A nanobody against the alpha subunit of yeast protein farnesyltransferase

The surface this nanobody covers is almost entirely helical, with a patch of leucine, isoleucine and proline set among acidic and basic side chains. It belongs to RAM2, the alpha subunit shared by protein farnesyltransferase and geranylgeranyltransferase type 1 in Saccharomyces cerevisiae. Nothing here has been measured: the structures and the binding outcomes are all predictions.

The target sequence is: MEEYDYSDVKPLPIETDLQDELCRIMYTEDYKRLMGLARALISLNELSPRALQLTAEIIDVAPAFYTIWNYRFNIVRHMMSESEDTVLYLNKELDWLDEVTLNNPKNYQIWSYRQSLLKLHPSPSFKRELPILKLMIDDDSKNYHVWSYRKWCCLFFSDFQHELAYASDLIETDIYNNSAWTHRMFYWVNAKDVISKVELADELQFIMDKIQLVPQNISPWTYLRGFQELFHDRLQWDSKVVDFATTFIGDVLSLPIGSPEDLPEIESSYALEFLAYHWGADPCTRDNAVKAYSLLAIKYDPIRKNLWHHKINNLN

The starting nanobody, our first template, is: QVQLVESGGGMVQPGGSLRLSCAASGFIFSIYAMSWVRRAPGKGPEWVSTISGSGGSTSYADSVKGRFTISRDNAKNTLYLQMNSLKPEDTALYYCARDLTTYFDSSGSEFDYWGQGTQVTVSS

Numbering runs sequentially along each chain and follows no antibody scheme. Each mutant is made from, and compared with, the template, meaning the best design so far.

The first mutant pairs Ser54Trp in CDR2 with Phe104Tyr in CDR3. Ser54 has no stable contact, while Phe104 lies against the target's His162 and Tyr166. Given these swaps, predicted binding stays level, and the template stands. Trp54 finds no partner, and Tyr104 keeps only Tyr166. Elsewhere the binder's Tyr113 gains a hydrogen bond to the backbone of target Asn91, and its Glu110 loses a salt bridge to target Lys127, so gains and losses may cancel.

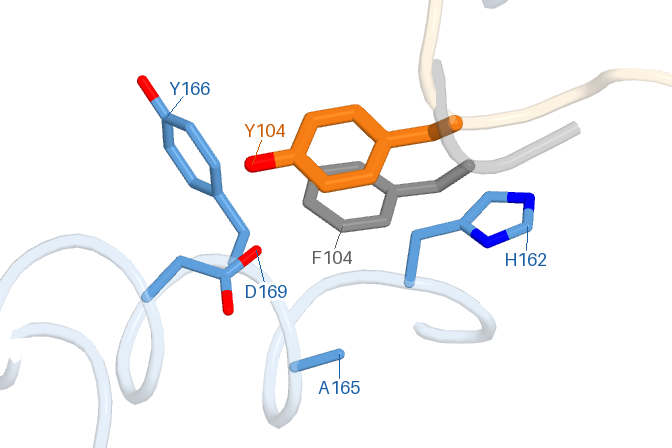
Phe104Tyr is shown with the old side chain in gray, the new one in orange, and target His162, Ala165, Tyr166 and Asp169 in blue. Only one of the repeated predictions is pictured each time, with dashes for its possible hydrogen bonds; the discussion ignores those that don't recur across predictions.

Next, Phe104Tyr comes with Ile31Leu in CDR1, where Ile31 rests on the target's Pro131, Ile132 and Leu135. Put simply, the pair is predicted to make the nanobody stick less tightly. The mutant cannot be placed reliably, so I can only suggest that this hydrophobic patch prefers the shape of isoleucine.

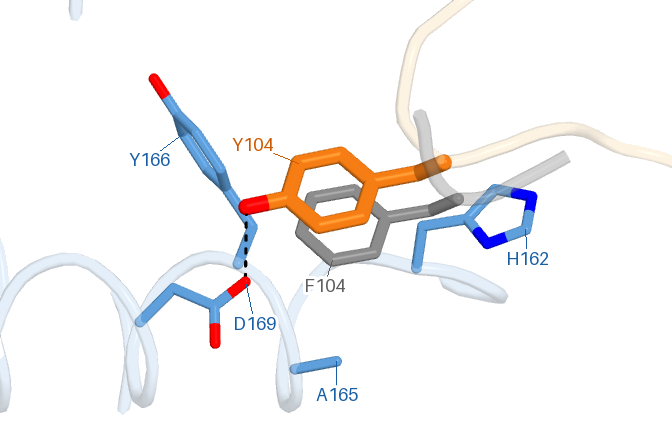
Phe104Tyr is shown beside target His162, Ala165, Tyr166 and Asp169.

Another mutant combines Phe104Tyr with Ser109Pro, at a CDR3 serine with no regular target partner. It roughly matches the template in modelled binding and is not kept. Its position on the target is uncertain, leaving no contacts to interpret.

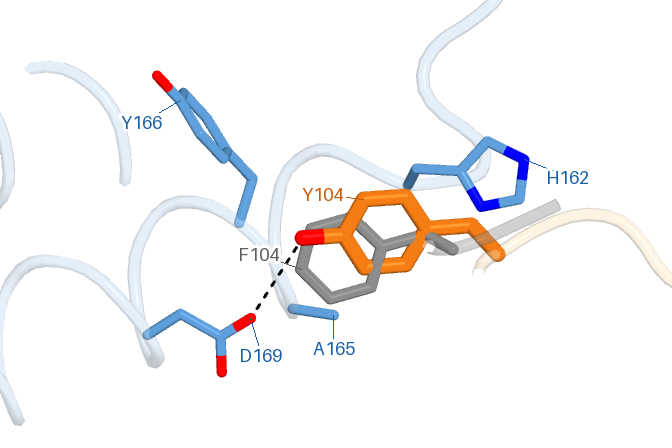
Target His162, Ala165, Tyr166 and Asp169 are drawn around Phe104Tyr.

Phe104Tyr is then joined by Thr102Pro, at a CDR3 threonine that touches target Leu130. The swaps seem to enhance predicted affinity slightly, and this mutant becomes the template. Pro102 reaches the target's Lys127 as well as Leu130, and Tyr104 sits against His162. Proline may steady the loop by restricting its backbone, though neither swap is tested alone.

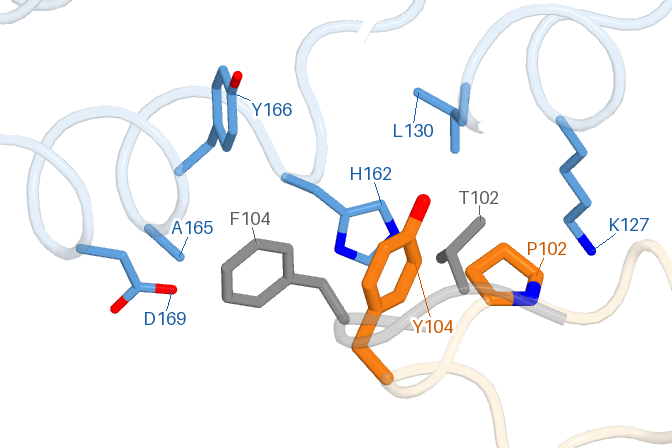
Thr102Pro and Phe104Tyr are shown with target Lys127, Leu130, His162, Ala165, Tyr166 and Asp169.

Ile28Leu alters a CDR1 residue lying against the target's Asp98, Glu99 and Leu102, while Pro102Thr takes the proline away from Lys127 and Leu130. Computed binding drops slightly. Leu28 keeps the same partners, but Thr102 touches only Lys127. The binder's Tyr103 and Tyr104 gain contacts around target Arg150, His162 and Ala165, whereas its Gln1 leaves Lys92 and its Glu110 no longer pairs with Lys127. Those losses may outweigh the gains.

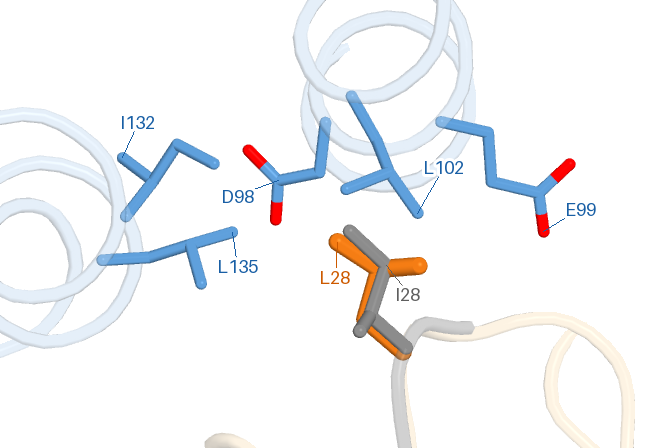
Ile28Leu is shown with target Asp98, Glu99, Leu102, Ile132 and Leu135.

Pro102Thr now comes with Thr101Gly, at a neighbor that makes no lasting contact. Together they make the modelled nanobody hold less tightly. No dependable pose emerges, but adding glycine while removing proline could leave CDR3 too flexible.

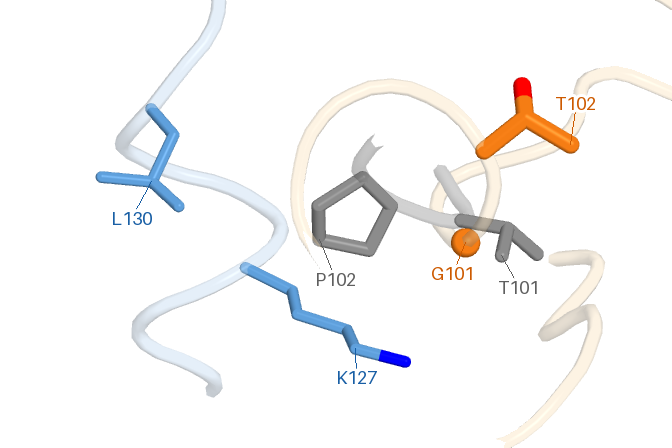
Thr101Gly and Pro102Thr are shown with target Lys127 and Leu130.

Here Pro102Thr is paired with Tyr103Leu, replacing a CDR3 tyrosine that hydrogen-bonds to target Asp169. This mutant about equals the template in predicted binding and does not replace it. Leu103 has no steady partner, and Thr102 touches target Leu130. The binder's Tyr104 now bonds to Asp169 and touches Ala165, while its Asp105 leans on Lys127, which may make up the loss.

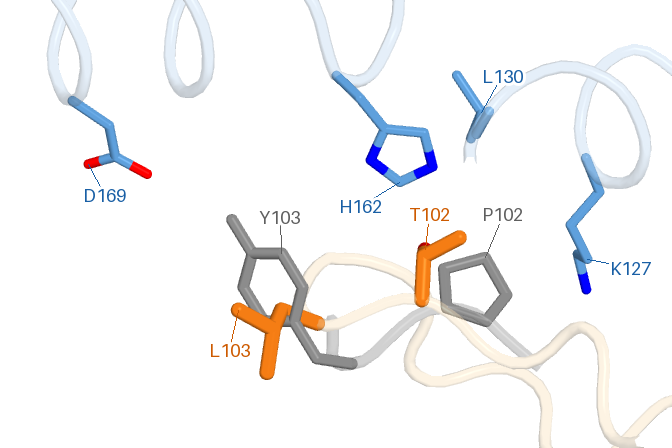
Pro102Thr and Tyr103Leu are shown with target Lys127, Leu130, His162 and Asp169.

Gly53Tyr, again with Pro102Thr, puts a ring at a CDR2 position that has no stable contact. The pair seems to leave computed affinity intact, and the template stays. Tyr53 reaches target Lys134, Thr102 touches Leu130, and Tyr104 again bonds to Asp169. The added contacts may offset any cost of losing proline.

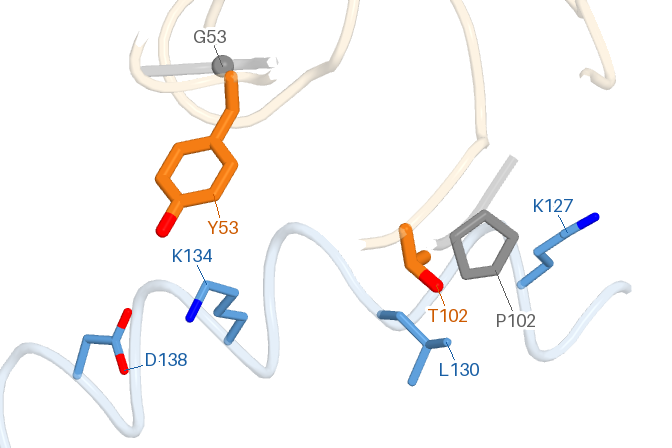
Gly53Tyr and Pro102Thr are shown with target Lys127, Leu130, Lys134 and Asp138.

Ile31Val, also with Pro102Thr, shortens the side chain that in this template covers target Pro131 and Leu135. Predicted binding falls steeply, and the complex cannot be modelled with confidence. Since Pro102Thr is tolerated in some other mutants, I suspect the valine. It may be too short for the patch, just as leucine may branch in an unsuitable place.

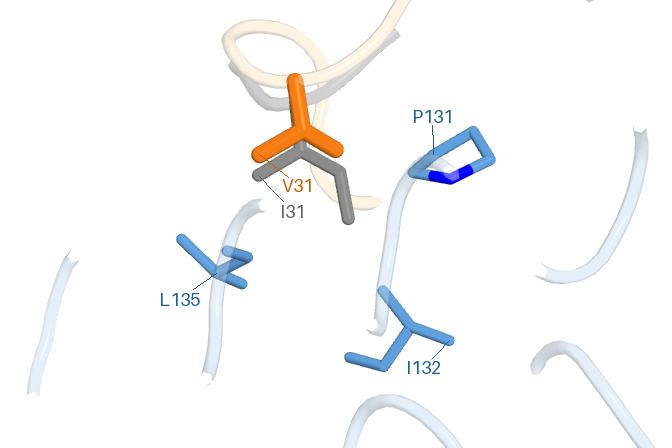
Ile31Val is shown with target Pro131, Ile132 and Leu135.

Further along CDR3 come Asp105Glu, Ser106Ala and Ser107Leu. Asp105 forms a salt bridge with target Lys127, and neither serine has a regular partner. The three swaps are expected to make the nanobody stick slightly more tightly, and all enter the template. Glu105 keeps the bridge, while Ala106 and Leu107 remain unengaged. The longer acid may reach the lysine more comfortably, but the contacts do not say which swap helps.

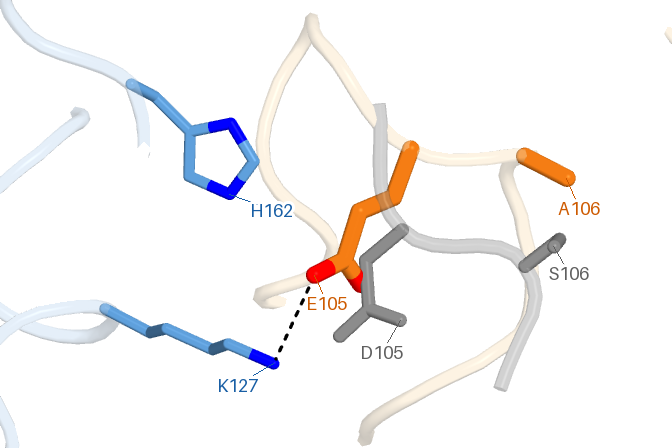
Asp105Glu and Ser106Ala are shown with target Lys127 and His162.

Ser54Glu, on its own, changes the CDR2 serine that has no stable contact. This mutant outperforms the template in predicted binding and takes its place. Glu54 has no steady partner either, so although the gain belongs to this swap, direct contacts do not explain it.

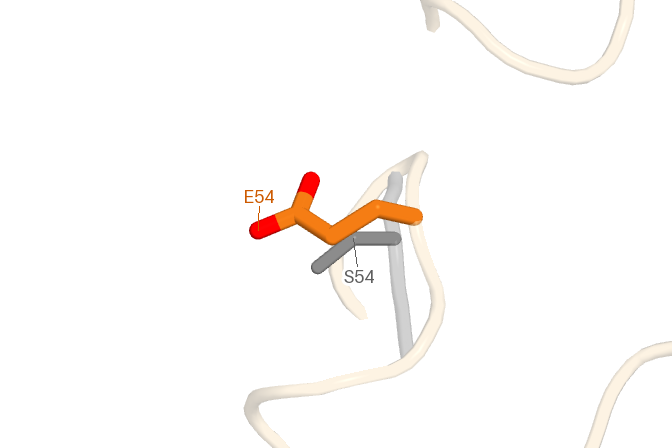
Ser54Glu is shown, with no target residue near enough to draw.

Pro102Thr and Glu105Asp restore two starting residues, at positions where the proline rests on target Lys127 and the glutamate pairs with its charge. The reversions seem to diminish modelled affinity. Thr102 only grazes target Leu130 and His162, while Asp105 keeps the salt bridge and bonds to His162, and Tyr104 gains Ala165 and Asp169. However, the binder's Tyr32 and Tyr113 lose their hydrogen bonds to target Asp98 and Asp95, respectively. Perhaps CDR3 resettles at the expense of the other side of the interface.

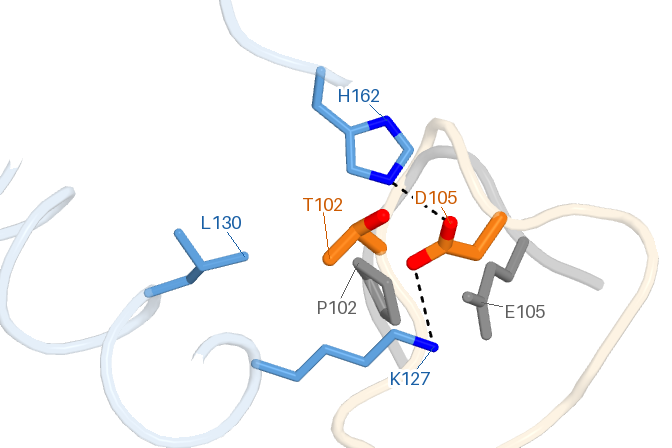
Pro102Thr and Glu105Asp are shown with target Lys127, Leu130 and His162.

Ser30Lys adds a positive charge at a CDR1 position with no lasting contact. Computed binding holds level, and the template is unchanged. The lysine finds no stable partner, which is probably why it matters so little here.

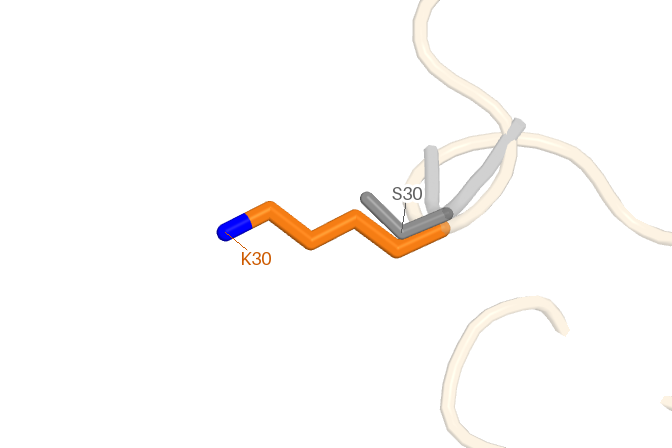
Ser30Lys is shown, with no target residue close enough to include.

Gly26His, Leu100Glu and Tyr113Asn arrive together. Gly26 in CDR1 brushes target Asp95; in CDR3, Leu100 lies against target Arg128 and Tyr113 hydrogen-bonds to Asp95. In short, this mutant is predicted to stick far less tightly. It has no trustworthy pose, and the blame cannot be divided. Histidine may crowd the surface, glutamate gives up nonpolar packing, and asparagine may be too short to reach Asp95.

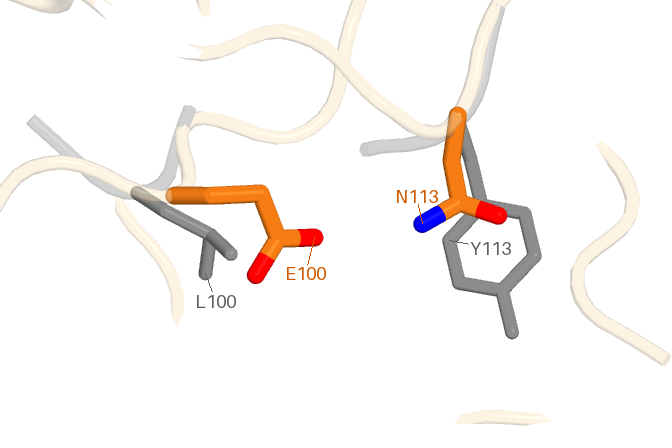
Leu100Glu and Tyr113Asn are shown with the old binder laid onto the new pose and no target residue near enough to draw.

Within CDR1, Ile28Leu and Ser30Lys are combined with Tyr32Trp. Ile28 touches the target's Asp98, Glu99 and Leu102, Ser30 has no regular partner, and Tyr32 bonds to Asp98 and rests on Pro131. This mutant beats the template in modelled binding, and all three swaps are kept. Leu28 retains Asp98 and Leu102, Lys30 now meets Leu102, and the binder's Ile31 picks up Asp98. Trp32 gives up the hydrogen bond but spans target Arg128 and Pro131. Its broad ring is a plausible source of the gain, since the other two swaps brought no evident benefit earlier, but the three may act together.

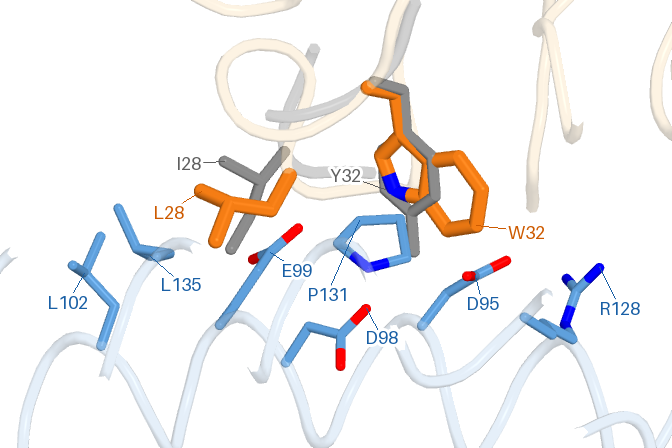
Ile28Leu and Tyr32Trp are shown with target Asp95, Asp98, Glu99, Leu102, Arg128, Pro131 and Leu135.

That mutant is the best design overall, carrying Ile28Leu, Ser30Lys, Tyr32Trp, Ser54Glu, Thr102Pro, Phe104Tyr, Asp105Glu, Ser106Ala and Ser107Leu. It is predicted to bind far better than the start, with moderate confidence in the modelled interface.

Its sequence is: QVQLVESGGGMVQPGGSLRLSCAASGFLFKIWAMSWVRRAPGKGPEWVSTISGEGGSTSYADSVKGRFTISRDNAKNTLYLQMNSLKPEDTALYYCARDLTPYYEALGSEFDYWGQGTQVTVSS

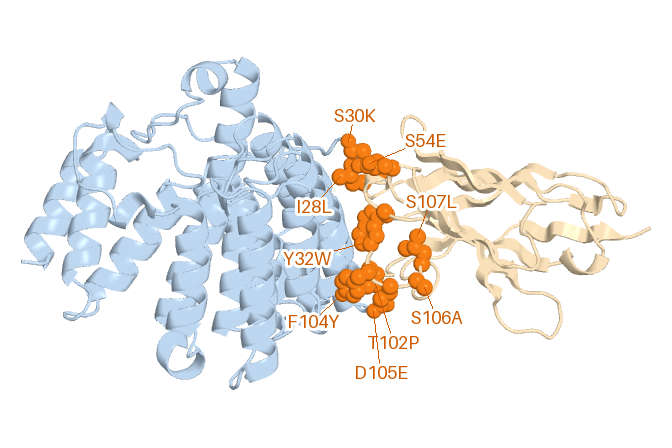
The whole final complex is shown with the target in pale blue, the binder in pale orange, and side chains that differ from the start as orange spheres.

The predictions favor a binder that covers the target's nonpolar patches and pairs with the charges around them. In CDR1, that means isoleucine at 31 on target Pro131, Ile132 and Leu135, an aliphatic residue at 28 against Leu102, and a large aromatic at 32 across Arg128 and Pro131. In CDR3, they favor leucine at 100 and proline at 102 by target Lys127, with an aromatic at 104 near His162. Acids at binder positions 105, 110 and 112 meet the target's Lys127 and Arg128, while the binder's Arg98 and Tyr113 hold Asp95. Glutamate at 54 is favored too, unexplained and despite lying near target Asp138 in the final model. The predictions argue against leucine or valine at 31, glycine at 101 without the adjacent proline, and replacing Gly26, Leu100 and Tyr113 together, though each warning rests on mutants with more than one swap.